Interviewer: The binder covers a surface made mostly of strands, where aromatic and aliphatic side chains lie among positively charged ones. It belongs to an AraC-type arabinose-binding/dimerisation domain-containing protein from Candidatus Pelagibacterales.

The target sequence is: MFFENRKRVIMDRGPSWPDYYKAEPFMIRYYPLFRKRPKWFPFNIFIHKILKDDLGDLHDHYWSYITLILKGGYKETTNKGTFNRGPGYIGFRRSWHRHSLKLHNRKPAWTLIFVGPNKGSKSQAKYKENTFKK

The starting minibinder, 93 residues long, is: MEEIKKQIEEVKKNLKTIDDYIRVFELYVELMEANPENAGDADKQALIDDVKFVVSVLKEMKADGFGDFFAKADKSHPLLVILNAKIKYLDQQ

Co-folded model of the target and the binder:
């Protein structure tokens, strides 16, 4: 079906993790603009439905982004502290911003995400090293 | 179809709830599918599929309780700006 390529289920564990056999859906990513961004286009838009808490340590992303909470909320843990974020919250994040999220009231959170260009492998190398050690 | 266009304009008069947005996008799908010039037009078929996707996401949001968001949000909210921009684009087609 055509919409099935516009919706991606992101699991709570990667295929290379030792406990991948326990993987469960973590988040649904909807692609209202591009499923695969043209290289000439400077941004993308996602809608996220976050289904459960992040596992493990803080993580970062391949891209910088703006996140806007539409419904629900979460406790965001960062290297600078823990913050409660609710509907209407707007956050700007560099690709190397590391965080871990815990949902308020164990209810899904919906966010609108404006995604900038990919940043490449340098911050990913650091993130992957920390993740694999844990 | 002139009747479908009339229904679109009626919904747009008081476009407020998530049901209003679902309804107006469903009507645009009906309008585009009723136009024989769109048959065999790959760009128009892709647009129809895009609007059907928008409807499917709005229905999932409704099932998850977004009715209260739409009741309270003002039209400057980025989600509503995006939805209203899509409606404006469809109205020009």
């Amino acid at each position: 079906m055509f919409f099935e390529n516009r919706k991606r289920v992101i699991m709570d564990r990667g295929p290379s993790w030792p406990d991948y056999y326990k993987a469960e859906p973590f988040m649904i990513r909807y692609y209202p603009l591009f499923r695969k961004r043209p290289k000439w286009f400077p941004f993308n838009i996602f809608i996220h439905k976050i289904l459960k808490d992040d596992l493990g340590d803080l993580h970062d992303h391949y891209w910088s982004y703006i996140t806007l909470i539409l419904k629900g909320g979460y406790k965001e843990t960062t290297n600078k502290g823990t913050f409660n974020r609710g509907p209407g919250y707007i956050g700007f994040r560099r690709s190397w911003h590391r965080h871990s999220l815990k949902l308020h009231n164990r209810k899904p959170a919906w966010t609108l995400i404006f995604v900038g260009p990919n940043k490449g492998s340098k911050s990913q190398a650091k993130y992957k090293e920390n993740t694999f050690k844990k | 179809m002139e009747e479908i266009k009339k229904q679109i304009e009626e919904v747009k008069k008081n476009l407020k709830t998530i049901d209003d947005y679902i309804r107006v996008f469903e009507l645009y799908v009906e309008l585009m599918e009723a136009n024989p010039e769109n048959a065999g037009d790959a760009d128009k078929q892709a647009l129809i599929d895009d609007v059907k996707f928008v409807v499917s996401v709005l229905k999932e949001m409704k099932a998850d309780g977004f009715g209260d968001f739409f009741a309270k949000a003002d039209k400057s909210h980025p989600l509503l700006v995006i939805l209203n921009a899509k409606i404006k684009y469809l109205d020009q087609q």

How do they meet?

Designer: Binder helix 4 supplies most of the contacts, helped by the following loop and helices 5 and 6. Every structure and outcome here is computed, with nothing measured at the bench. Each mutant is made from the best design so far, the incumbent, and compared with it.

Interviewer: What happens with F53D and M61L?

Designer: The mutant is predicted to bind far worse. In helix 4, F53 rests against target F3, R6, Y30 and Y31, and M61 against target I47 and W110. After the changes, no reliable complex emerges. Burying aspartate among aromatic rings is probably costly, though leucine's shorter reach may contribute.

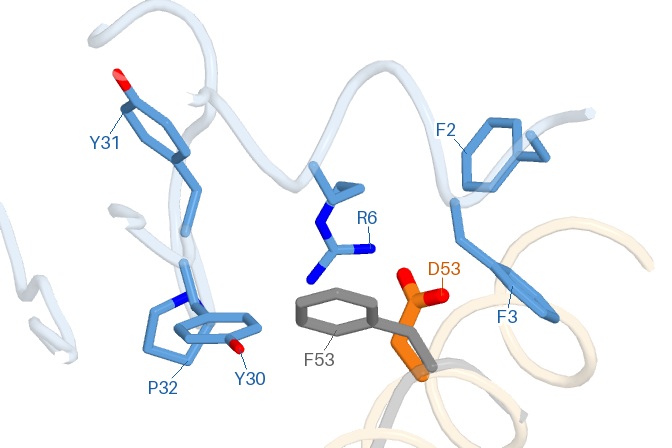
F53D is laid onto the earlier pose near target F3, R6, Y30 and Y31, with the old side chain gray, the new one orange and target residues blue. The close-ups each come from a single predicted structure, whose polar contacts are dashed; the text counts only contacts that most of the models share.

Interviewer: And D64L with G65Q?

Designer: Predicted binding is much worse. D64, ending helix 4, hydrogen-bonds to target W110, while the backbone of loop residue G65 bonds to target K71. The mutant cannot be placed with confidence. Leucine's side chain cannot hydrogen-bond, and glutamine may disfavor a turn that glycine allows.

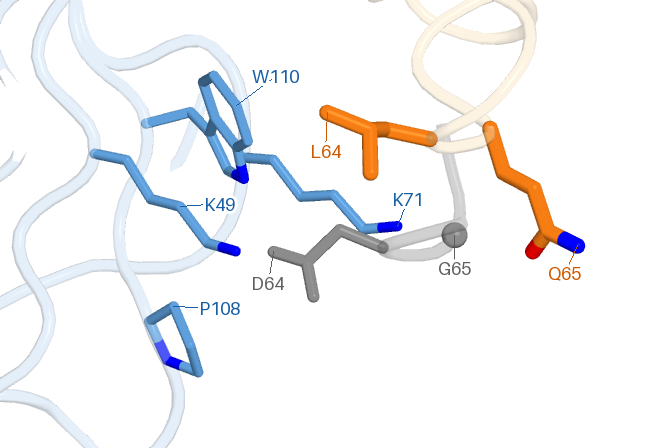
D64L and G65Q are shown with target K49, K71, P108 and W110.

Interviewer: What about D49Q with V54A?

Designer: This pair is predicted to bind better, and it becomes the incumbent. Both sit in helix 4. Binder position 49 touches target F2 before and after, while position 54 has no lasting contact either way. A neutral amide may suit the ring better, or alanine may favor the helix, but the effects are not separated.

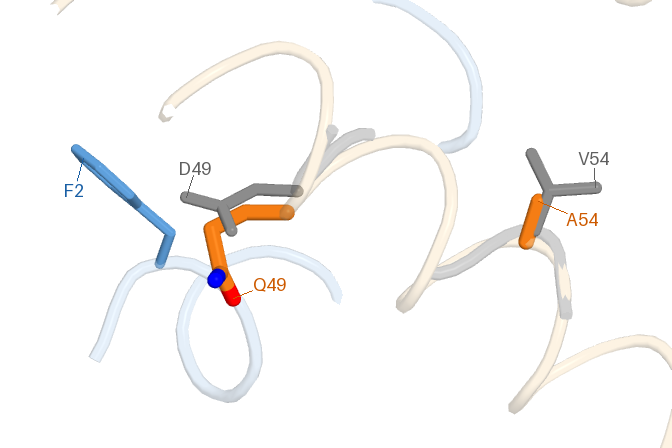
D49Q and V54A appear with target F2.

Interviewer: How does F53D fare alongside P78L?

Designer: Far worse, by prediction, with no dependable pose. Besides removing the F53 ring from its aromatic neighbors, it replaces a helix 6 proline lying against target L68. Both mutants containing F53D suffer, which casts suspicion on aspartate, although each has a second change.

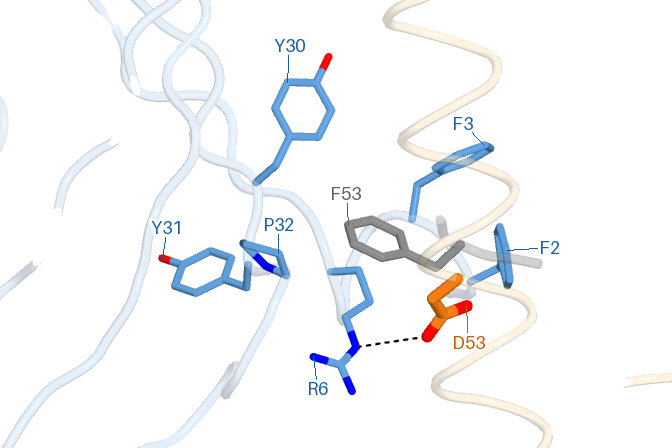
F53D is shown among target F3, R6, Y30 and Y31.

Interviewer: What does N35D do?

Designer: Predicted binding is about the same, so the incumbent stays. This binder loop position has no steady contact with the target as either amide or acid.

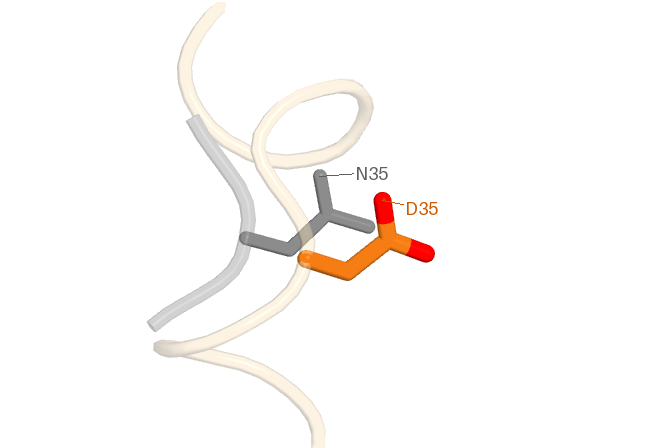
N35D is shown with no target residue close enough to draw.

Interviewer: And F66E with I82A?

Designer: That mutant is predicted to bind much worse. F66 in helix 5 nestles against target L70, K71 and W110, and I82 in helix 6 meets target L112. With one charged and the other shortened, the binder's placement becomes uncertain. Lost hydrophobic packing at either site could explain it.

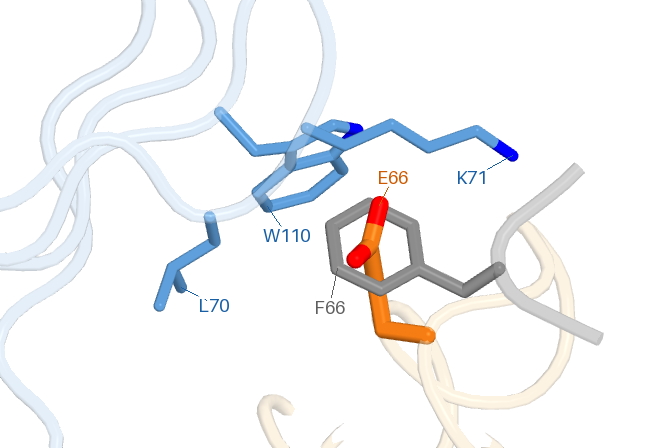
F66E appears beside target L70, K71 and W110.

Interviewer: What comes of E60F?

Designer: A large drop in predicted binding. E60 in helix 4 forms a salt bridge with target K7, and both hydrogen-bonds to and leans on target Y30. Phenylalanine can supply neither polar interaction, and the mutant has no convincing pose.

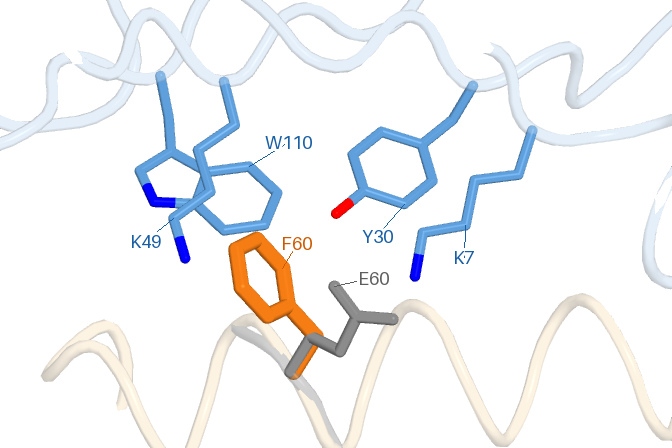
E60F is overlaid on the earlier pose with target K7, Y30, K49 and W110.

Interviewer: And E60W?

Designer: It too is predicted to bind far worse, without a reliable placement. Tryptophan can donate a hydrogen bond but carries no negative charge. Together, these mutants suggest that target K7 and Y30 suit a carboxylate better than a bulky ring.

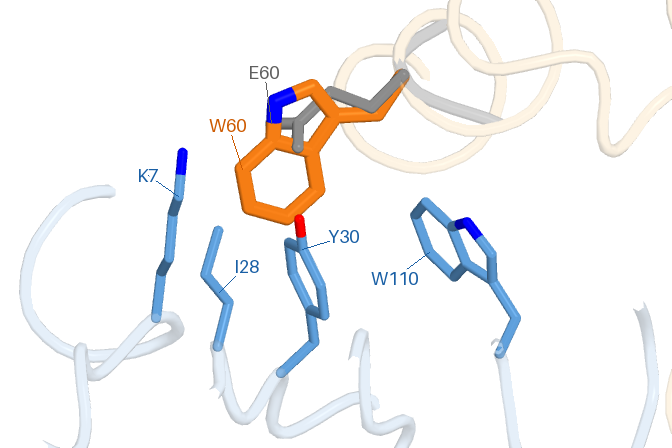
E60W is overlaid on the earlier pose with target K7, I28, Y30 and W110.

Interviewer: How about F53Y with D64W?

Designer: Modelled binding is much worse, and the complex is uncertain. Tyrosine adds a hydroxyl to the closely surrounded binder F53. Tryptophan replaces binder D64, which in this incumbent pairs with target K49 as well as bonding to target W110. Either change could be responsible.

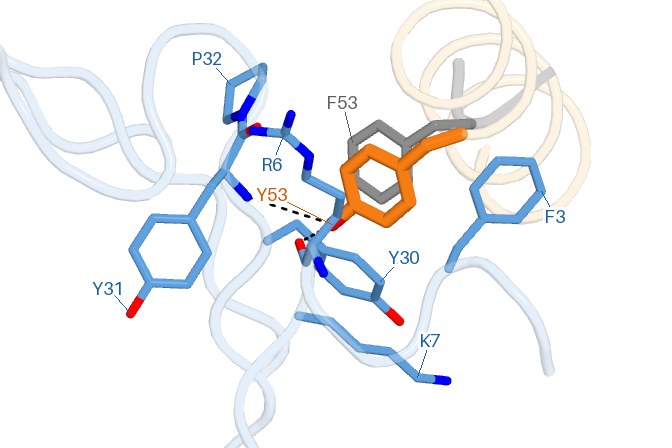
F53Y is drawn with target F3, R6, Y30 and Y31.

Interviewer: What is the result for P78F?

Designer: It is predicted to bind far worse. The new ring in helix 6 keeps the contact with target L68 and reaches target F114, but binder D64 loses its salt bridge to target K49. The bulk may shift the binder, so that a local gain costs an interaction elsewhere.

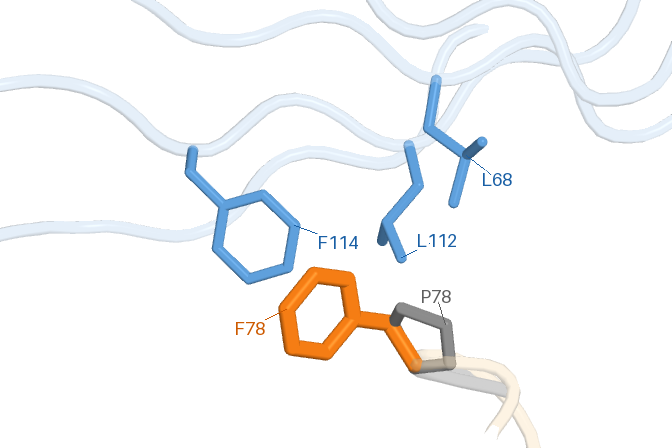
P78F is shown beside target L68, L112 and F114.

Interviewer: And D64W alone?

Designer: Predicted binding is again far worse, with no trustworthy pose, so this change is damaging even without F53Y. The small acid engages both target K49 and W110, a role that neither tryptophan nor the earlier leucine seems able to fill.

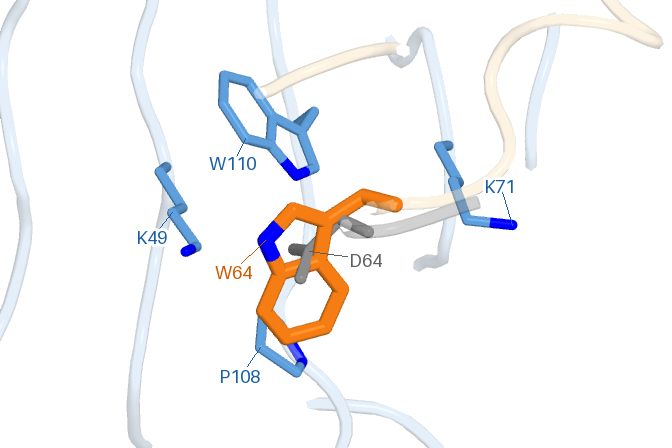
D64W appears with target K49, K71, P108 and W110.

Interviewer: What about Q49M with F66I?

Designer: The pair is predicted to bind worse. Binder position 49 trades target F2 for F3, while binder I66 keeps target K71 and W110 but loses L70. Isoleucine may cover this patch less fully than a flat ring, though methionine could share the blame.

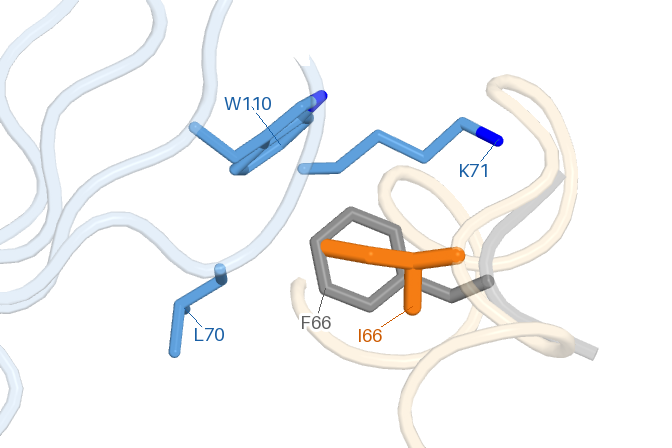
F66I is drawn against target L70, K71 and W110.

Interviewer: How does N35D do together with V55T?

Designer: This mutant is predicted to bind better, and both changes carry forward. Neither the loop position nor position 55 in helix 4 holds a target contact, before or after. Since N35D alone is neutral, the more polar threonine seems to matter, by itself or in combination. The contacts do not reveal why.

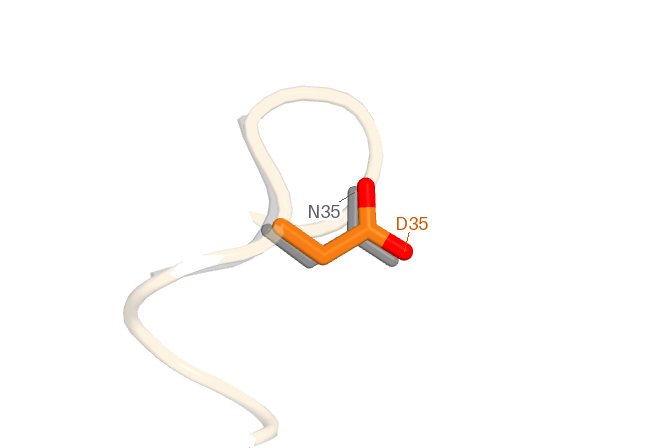
N35D is shown without any target residue in drawing range.

Interviewer: And I18A with Q49N?

Designer: The prediction is for worse binding. Position 18 in helix 2 has no stable target contact either way, and binder N49 still touches target F2, yet the bridge from binder D64 to target K49 disappears. Shortening either side chain might alter how the binder sits.

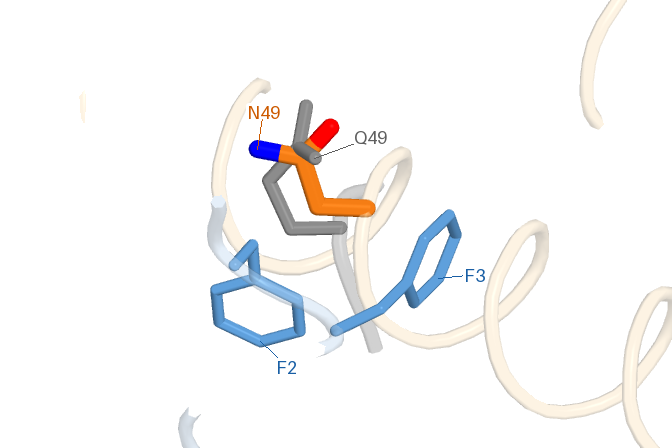
Q49N appears near target F2 and F3.

Interviewer: What follows from D68P with L79R?

Designer: Much worse predicted binding, with no clear docking arrangement. Binder D68 only grazes target K71, but proline could distort helix 5. L79 in helix 6 lies against target L70, where arginine would bring charge to a greasy contact. Both explanations are plausible.

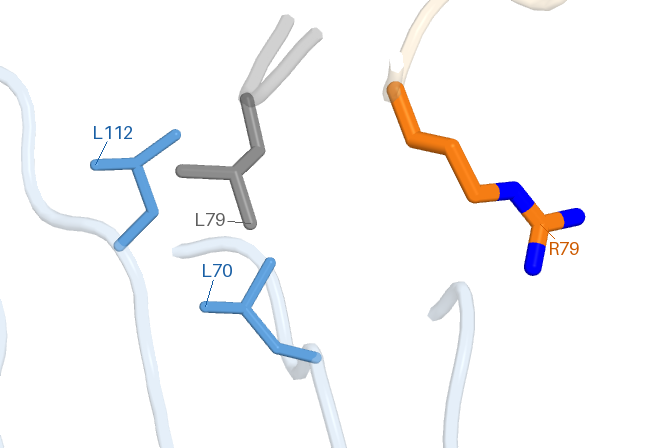
L79R is laid onto the earlier pose beside target L70 and L112.

Interviewer: What about D50E?

Designer: It is predicted to bind far worse. Both acids form a salt bridge from helix 4 to target R6, so the contacts leave the loss unexplained. The extra methylene may make the geometry less favorable even though the charge is preserved.

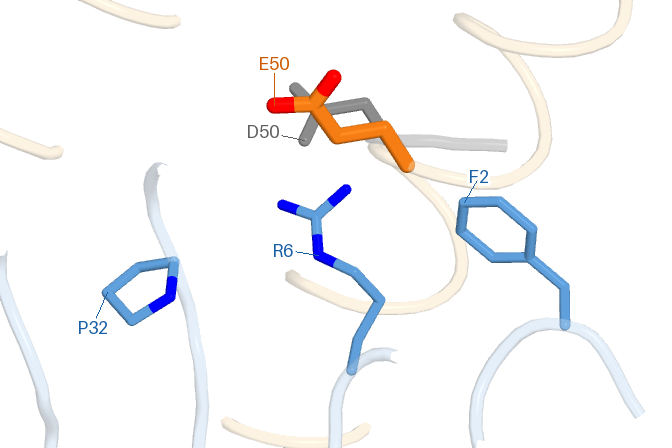
D50E is shown with target F2, R6 and P32.

Interviewer: And T17S?

Designer: Predicted binding is essentially unchanged, and the change is not kept. It removes a methyl group from a binder loop, where neither residue steadily engages the target.

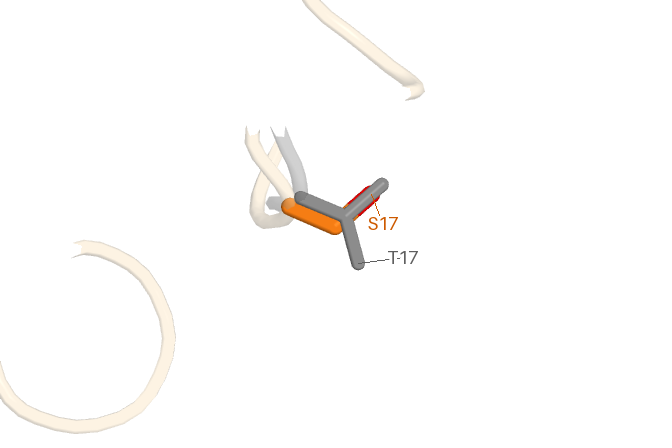
T17S is shown with no target residue near enough to include.

Interviewer: How do D50P and P78S fare?

Designer: Together they are predicted to bind far worse. Binder P50 merely brushes target R6, where aspartate makes a salt bridge. In this incumbent, binder P78 meets target L68 and F114, and serine retains only F114. Binder M61 also loses target I47. Lost charge pairing, a proline-strained helix 4 and thinner packing could all contribute.

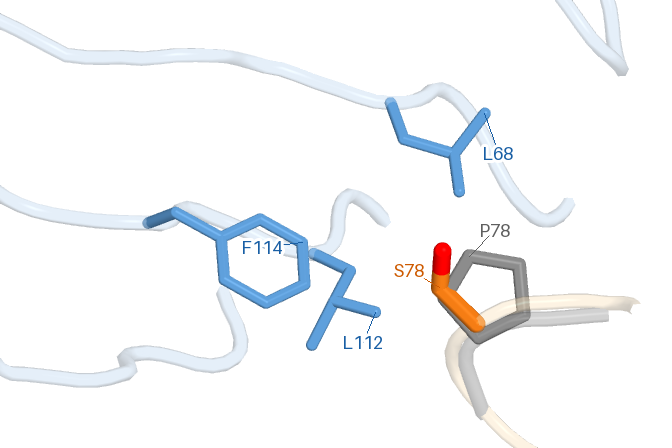
P78S appears beside target L68, L112 and F114.

Interviewer: What does G67D do?

Designer: It is predicted to bind better and becomes the incumbent. Position 67 has no persistent target contact as either residue, but nearby binder F69 now rests on target L70. Replacing flexible glycine may steady helix 5 and help position that ring.

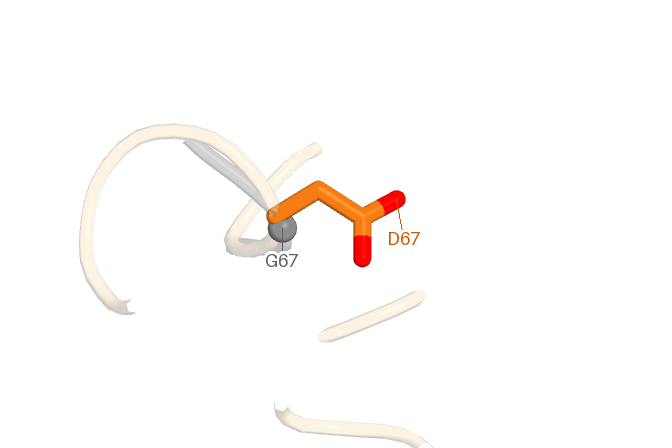
G67D is shown with no target residue close enough to appear.

Interviewer: Which design is best overall?

Designer: The one carrying N35D, D49Q, V54A, V55T and G67D. It has a confidently modelled interface and is predicted to bind far better than the start.

Its sequence is: MEEIKKQIEEVKKNLKTIDDYIRVFELYVELMEADPENAGDADKQALIQDVKFATSVLKEMKADGFDDFFAKADKSHPLLVILNAKIKYLDQQ

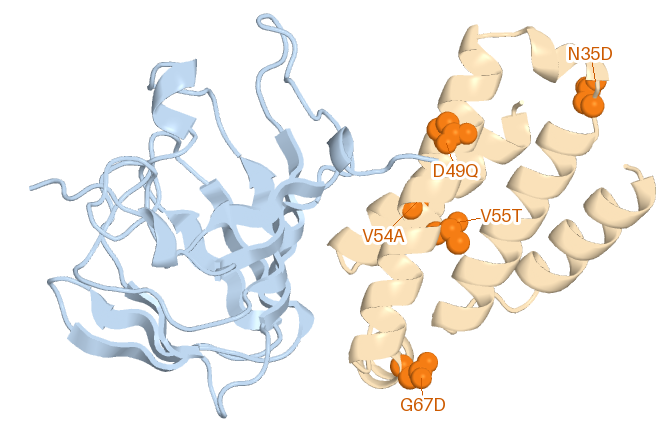
The whole final complex shows the target in pale blue and the binder in pale orange, with side chains that differ from the start as orange spheres.

Interviewer: What does this target want from a binder?

Designer: The predictions favor hydrophobic packing combined with precisely placed acids. Along helix 4, that means aspartate at 50 for target R6, glutamate at 60 for target K7 and Y30, and aspartate at 64 for target K49 and W110.

The favored packing uses binder F53 against target F3, Y30 and Y31, and binder F66 and F69 around target L70. Binder V57, M61, L79, I82 and a compact P78 add nonpolar coverage, while the G65 backbone bonds to target K71. Much of that evidence comes from contacts or paired changes, so individual requirements are less certain.

The predictions argue against replacing the acids at 60 and 64 with rings, lengthening D50 or enlarging P78, and probably against putting charge into the hydrophobic contacts. They favor keeping this interface and adjusting positions with little or no direct target contact, particularly in helices 4 and 5.